Edits to a minibinder against the response regulator ARR3

The target is the two-component response regulator ARR3 from Euphyllophyta.

Target sequence, possibly one domain of the protein: MCCSRLLSSASMSAAGEELPETHVLAVDDSSVDRALVAHLLRRSKYRVTTVDSGRKALELLGVMLQERNVSMIITDFWMPEMTGFELLKEIKGSTELKEIPVVIMSSENVPNRISRCLEEGAEDFLIKPLQPSDVSRLCNRLFR

Starting binder sequence: MSEAEQRFIVKFFSRLLERNPPLYYDNEEFADELLDALYEHYGDEDNKKLAKALKKVFKKFKISKEIVAEALEILKEVRKEVKEEQ

Structure prediction before any mutation:
């Protein structure tokens, strides 16, 4: 369902045709939170790559650009050395990466922080722990 | 799923791994299969089916009997905590 936006509406009508797998890069320095979010995304049939820092996320994105197979980046806000906000700005400042939707996750509902992320081009801001409905809502908006 | 059911899954998973850090550093597949069992059986309030599913995962990944026993106790603790938070 969520990956069908990456395909034309004709592909939605083709019975038995295999769809390209939507690929998400998930960034979170907490092993527990990273496992939780990755699992929810995999249950929704996303291919998921995880990294534990914003720097590693940028490094991996540089390698993956030739294949153009990352459909969304979801990142925790608070991380050592490079926050999710700083990562967001790096991505949106890059001519190669800026078209990739970036979603911010946080355990804290802080309205000013939410507004700042959205102003800098974040696609969404979600409160952890994510529920299956959060993933469904995000997919409905991004990949209909 | 309800908020209480989601809290149950997150609390159990977090508590088990926080008390046993090597479980998540060493095997992402273990974490994923553990979560599969939780998301499949969270509604099993007496924990019978869930405990059976968890034991299968623990056996597959050769988890020690001491950690298995702890996990079953955490299951009871978390069910009670989530119920009392309602």

Every structure and change in binding described here is a prediction, not a measurement.

The starting design is our baseline, and the first variant is E3R+F13V+L35R. In binder helix 1, E3 grazes target Q131 and F13 lies against target V32, A35 and L36. In helix 2, L35 meets target L36 and H39. This variant is thought to leave the binder far less able to bind the target. No reliable bound arrangement emerges. Probably valine covers too little of the nonpolar patch and arginine brings a charge into it, though the effects cannot be separated.

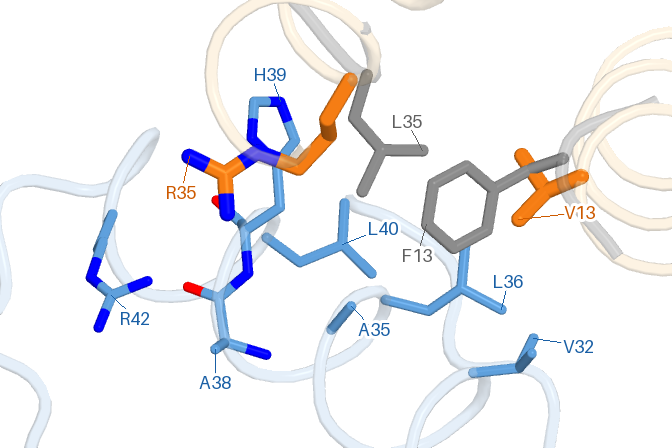
L35R and F13V overlaid on the baseline pose near target V32, A35, L36 and H39, with old side chains gray, new ones orange and target residues blue. Only one of the repeated predictions is pictured each time, with dashes for its possible hydrogen bonds; only those that persist from model to model count as bonds in the text.

M1N+E3P+Q6I alters the binder's N-terminal end. M1 rests on target P132, E3 grazes target Q131, and Q6 contacts target Q131 while hydrogen bonding to the backbone of target L130. The likely effect is that binding gets weaker. Binder N1 still reaches target P132, P3 has no stable contact, and I6 lies against target Q131 and P132 without the hydrogen bond. Helix 2 also loses some contact with target H39 and L40. These losses may explain the result, and proline may disturb helix 1.

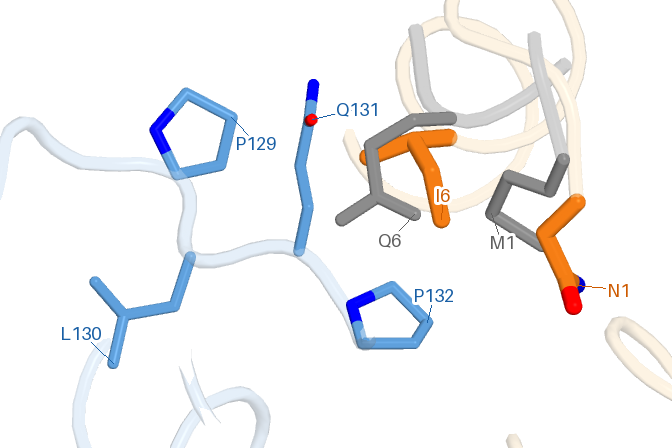
Q6I and M1N beside target P129, L130, Q131 and P132.

In Y24F+L35K+Y39E, the binder residues replaced are Y24, in a loop touching target S31; L35, on target L36 and H39; and Y39, which reaches from helix 2 to target H39, L40, R43 and P132. This mutant is expected to bind far less avidly than the baseline. It cannot be placed on the target with confidence. Putting charges where leucine and an aromatic ring lay against the target is a plausible cause.

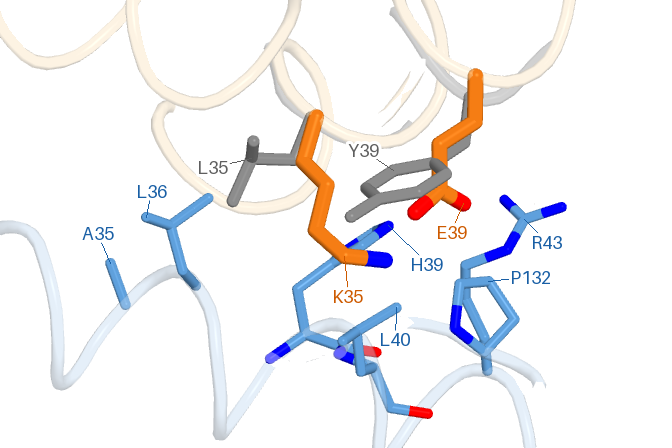
Y39E and L35K overlaid on the baseline pose near target L36, H39, L40, R43 and P132.

L35S+D36N changes neighbors in binder helix 2. L35 contacts target L36 and H39, while D36 touches and hydrogen bonds to that histidine and forms a salt bridge with target R43. After these edits, the predicted affinity is much lower. There is no dependable complex to inspect, but serine offers little nonpolar surface and neutral asparagine cannot form a salt bridge, so either could be responsible.

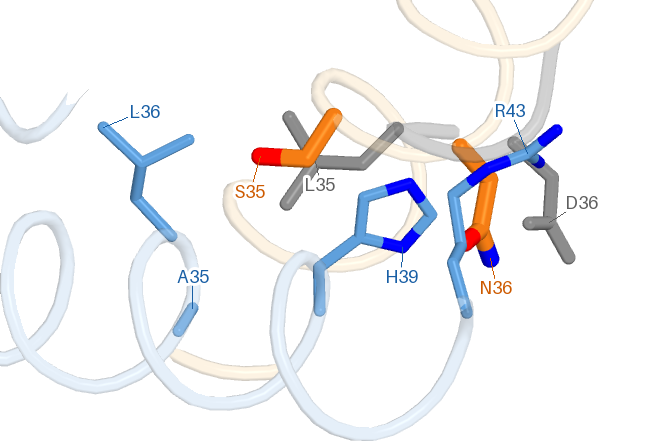
L35S and D36N with target A35, L36, H39 and R43.

Y24V+D32G replaces binder Y24, which touches target S31, and D32 of helix 2, which hydrogen bonds to target H39 and pairs with target R42. The variant is thought to leave the binder much less able to bind. Valine keeps the loop contact, but glycine only brushes target H39, and binder D36 loses its packing against target H39 and its salt bridge to target R43. This points toward D32G, which removes a carboxylate and may also loosen the helix.

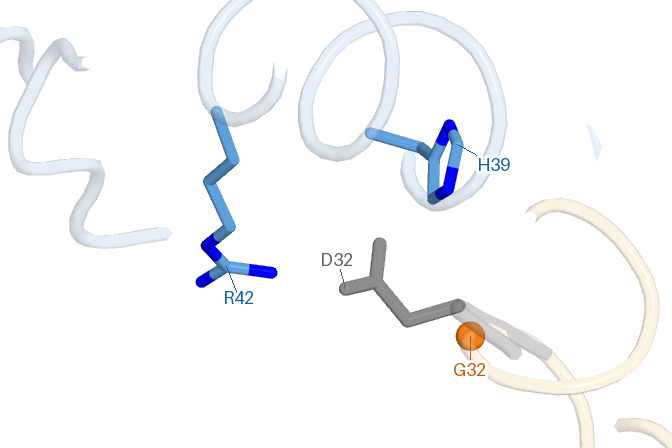
D32G beside target H39 and R42.

Next is Q6L+K11R+Y24L. Binder Q6 bonds to the target L130 backbone and contacts target Q131, K11 in helix 1 has no lasting contact, and Y24 touches target S31. The likely effect is that binding gets stronger, and this variant becomes the baseline. Binder L6 lies against target P129 and Q131, R11 stays unengaged, and L24 skims target S31 and V32. Leucine's fit against the target loop may outweigh the lost hydrogen bond, although no edit is tested alone.

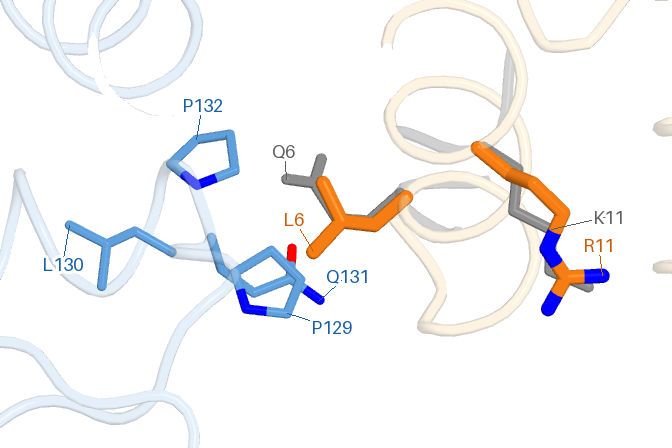
Q6L and K11R with target P129, L130, Q131 and P132.

N20H+L24Y edits a binder loop, where N20 has no stable target contact and L24 skims target S31 and V32. The mutant is expected to bind more avidly than the baseline, so both edits carry forward, returning position 24 to tyrosine. Neither new residue holds a steady contact in this model, so the contacts do not explain the gain.

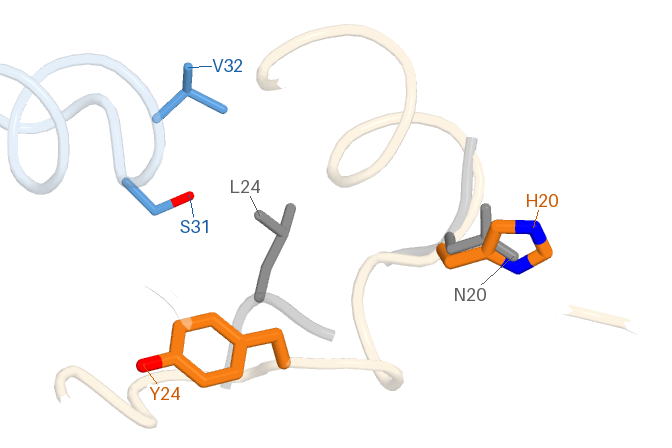
L24Y and N20H with target S31 and V32.

E5D+E40T+A51S changes binder helices 1, 2 and 3, respectively, at positions with no lasting target contact. After these edits, the computed affinity is higher, and all three join the baseline. Binder T40 now hydrogen bonds to target R43, while D5 and S51 remain unengaged. The threonine hydroxyl offers the most visible explanation, but indirect effects of the other edits remain possible.

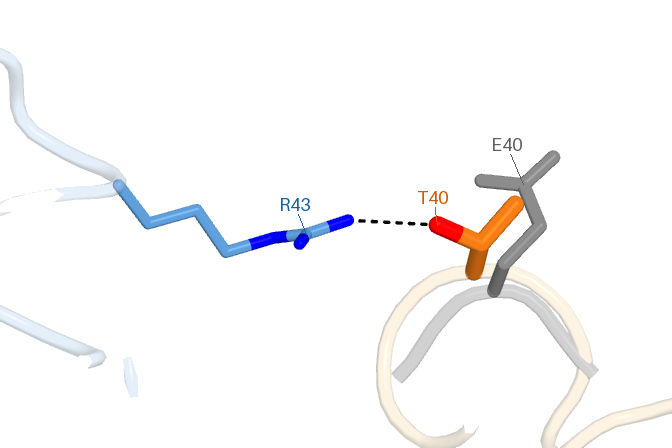
E40T beside target R43.

Now consider M1N+L6I+D36E. In the current baseline, binder M1 has a backbone hydrogen bond with target Q131 and rests on target P132, L6 fits against target P129, L130 and Q131, and D36 pairs with target R43. This variant is thought to leave the binder far less able to bind. Binder N1 disengages, I6 shifts to target Q131 and P132, and binder Y39 loses target P132. The new glutamate keeps the salt bridge and also engages target H39, so the trouble more likely lies along the target loop.

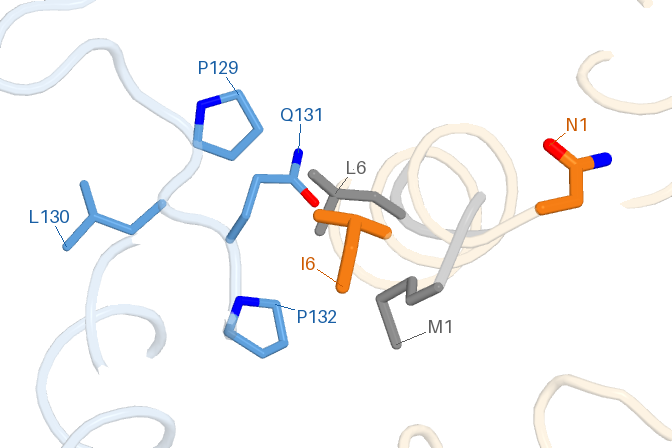
L6I and M1N beside target P129, L130, Q131 and P132.

E28T+D36R+Y39L runs along binder helix 2. In this baseline, E28 forms a salt bridge with target R42 and a hydrogen bond with target T50, D36 pairs with target R43, and Y39 contacts target H39, L40, R43 and P132. The likely effect is that binding gets much weaker. No trustworthy placement results. Presumably, removing acids and setting an arginine opposite target R43 spoils the charge match, while leucine may not span the tyrosine's site.

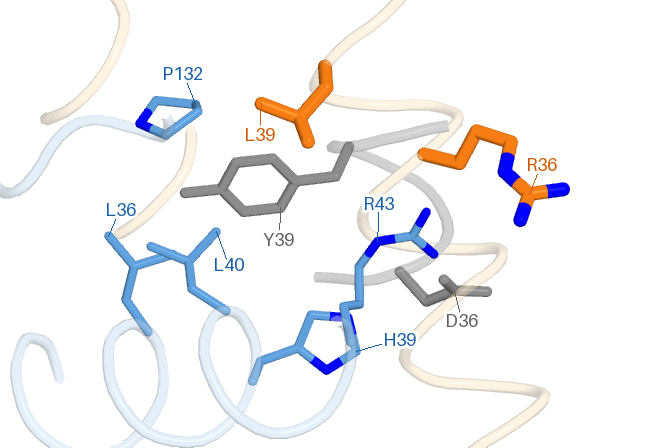
Y39L and D36R with target L36, H39, L40, R43 and P132.

F13E+Y24H replaces binder F13, on target V32, A35 and L36, and Y24, which in this baseline again touches target S31. The mutant is expected to bind far less avidly than the baseline. Its position on the target is uncertain. Burying glutamate against nonpolar side chains is probably costly, and together with the earlier F13V variant this suggests that the patch prefers a large hydrophobic partner.

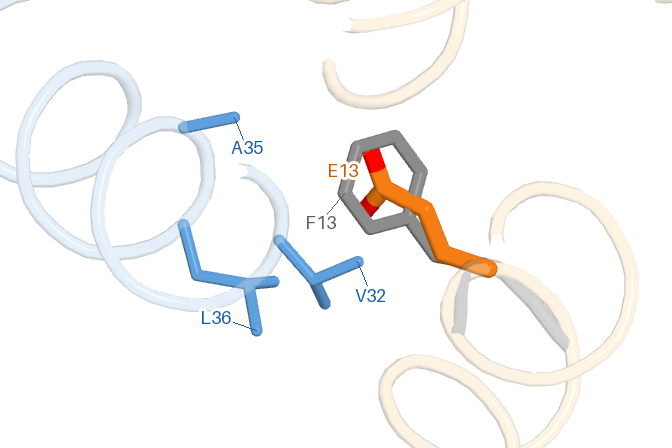
F13E overlaid on the baseline pose near target V32, A35 and L36.

In E3F+E28S+D32E, the outgoing binder residues are E3, grazing target Q131; E28, linked to target R42 and T50; and D32, hydrogen bonded to target H39. After these edits, the predicted affinity is much lower. Binder F3 remains marginal, S28 makes no stable contact, and binder M1 loses its bond to target Q131. Binder E32 bonds to target H39, touches target M1 and takes over the salt bridge to target R42. Apparently these additions do not make up for the losses.

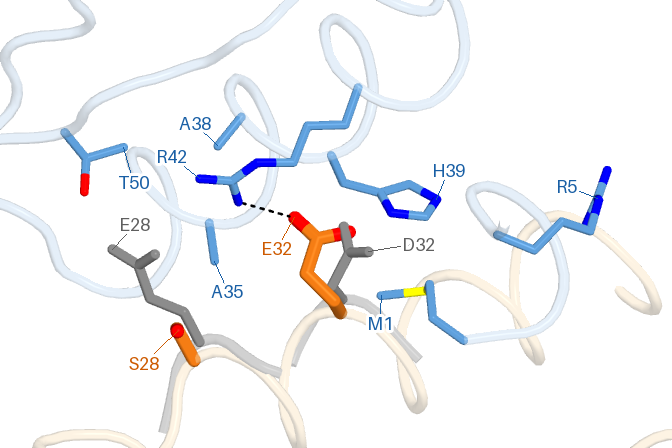
D32E and E28S with target residues including M1, H39, R42 and T50.

E3K+L17I alters binder helix 1, where E3 grazes target Q131 and L17 rests on target V32. The variant is thought to leave the binder about as able to bind as before, and the baseline is unchanged. Both new residues keep the old contacts. Position 3 seems exposed enough to accept a charge reversal, and isoleucine probably supplies much the same nonpolar surface as leucine.

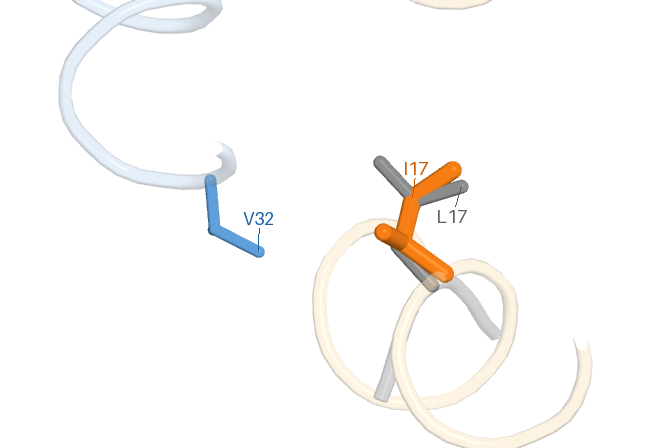
L17I beside target V32.

E3F+Y24M+L35F replaces binder E3, near target Q131; Y24, on target S31; and L35, now against target A35, L36 and H39. The likely effect is that binding gets far weaker. Binder F3 remains marginal and M24 has no steady contact. Binder F35 keeps leucine's partners, but target L36 loses binder V10 and F13 while gaining binder Y39, and binder M1 loses its hydrogen bond. The larger ring may wedge helix 1 away, so preserved local contacts do not guarantee a good fit.

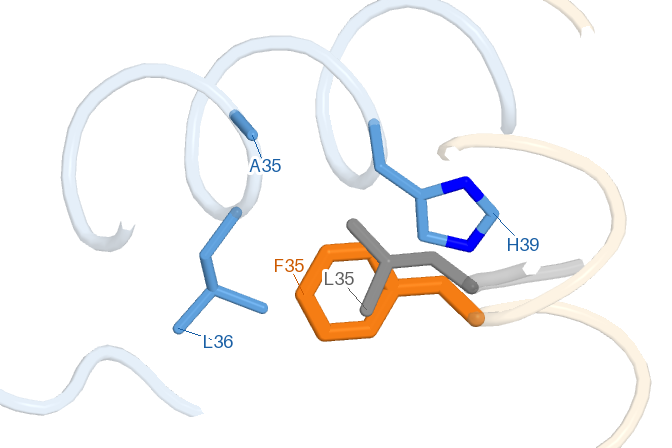
L35F beside target A35, L36 and H39.

L6I+D32S changes binder L6, against target P129, L130 and Q131, and binder D32, bonded to target H39. This mutant is expected to bind much less avidly than the baseline. Isoleucine trades target L130 for P132, and serine scarcely reaches target H39. Binder M1 loses its bond to target Q131, and binder Y39 loses target P132. Both losses also accompanied the earlier L6I variant, suggesting that the beta-branched side chain unsettles this corner, though serine may contribute too.

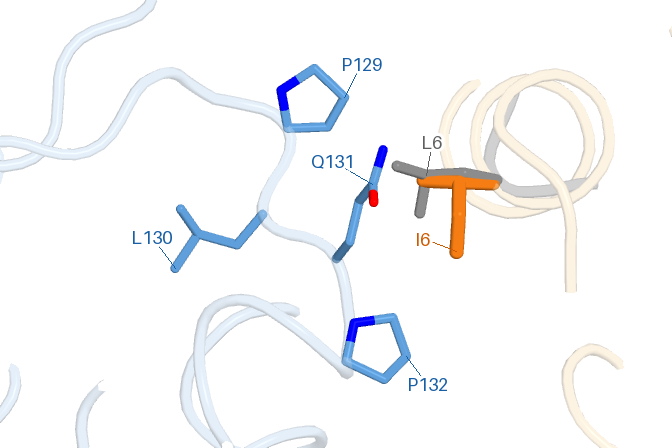
L6I beside target P129, L130, Q131 and P132.

L17Y+E28P+Y39H replaces binder L17, on target V32; E28, linked to target R42 and T50; and Y39, among target H39, L40, R43 and P132. After these edits, the computed affinity is far lower. No reliable complex is obtained. Tyrosine may crowd target V32, proline removes an acid and constrains the backbone, and histidine may underfill the site of binder Y39.

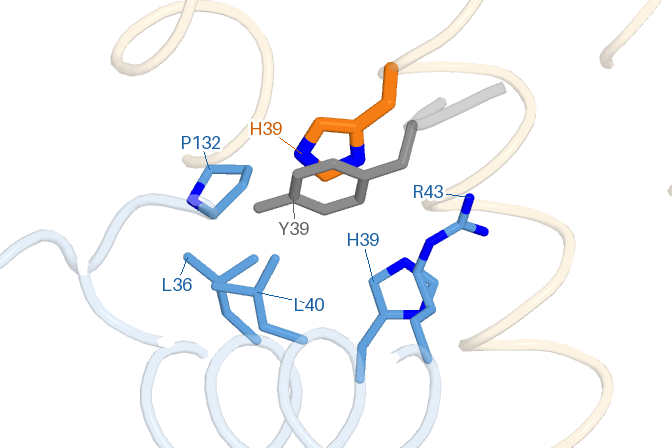
Binder edit Y39H with target L36, H39, L40, R43 and P132.

The best design overall carries E5D+Q6L+K11R+N20H+E40T+A51S. It is predicted to bind far better than the start, and its interface is modelled with confidence.

Final binder sequence: MSEADLRFIVRFFSRLLERHPPLYYDNEEFADELLDALYTHYGDEDNKKLSKALKKVFKKFKISKEIVAEALEILKEVRKEVKEEQ

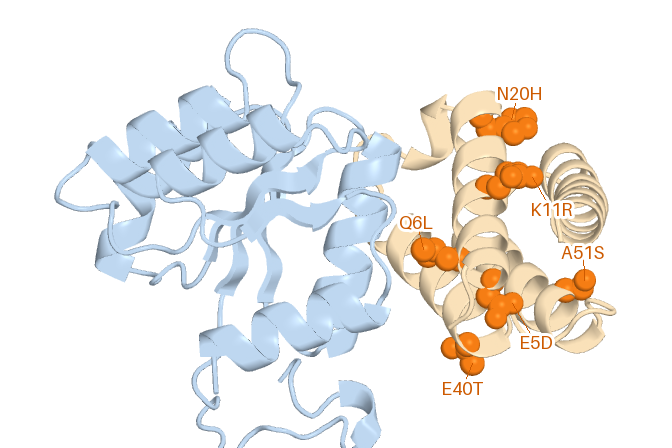
The whole final complex, with the target pale blue, the binder pale orange and side chains that differ from the start as orange spheres.

Because every variant combines edits, the preferences at single positions are inferences. The predictions favor a nonpolar center, with binder V10, F13, L17 and L35 covering target V32, A35 and L36. Phenylalanine suits position 13 and leucine position 35, while 17 accepts leucine or isoleucine. Along the target loop, they favor leucine at binder position 6, with binder M1 engaging target Q131 and P132. Tyrosine at binder position 39 links this corner to target H39, L40 and R43.

Beside that center, the predictions favor an acidic, hydrogen bonding face on binder helix 2: E28 for target R42 and T50, D32 for target H39, and D36 and T40 for target R43. Binder position 3 appears tolerant of either charge. The changes to avoid in the binder, by these predictions, are small or charged residues at 13 and 35, a bulky ring at 35, isoleucine at 6, replacing Y39 with glutamate, leucine or histidine, and removing or reversing the negative charge at 28, 32 or 36.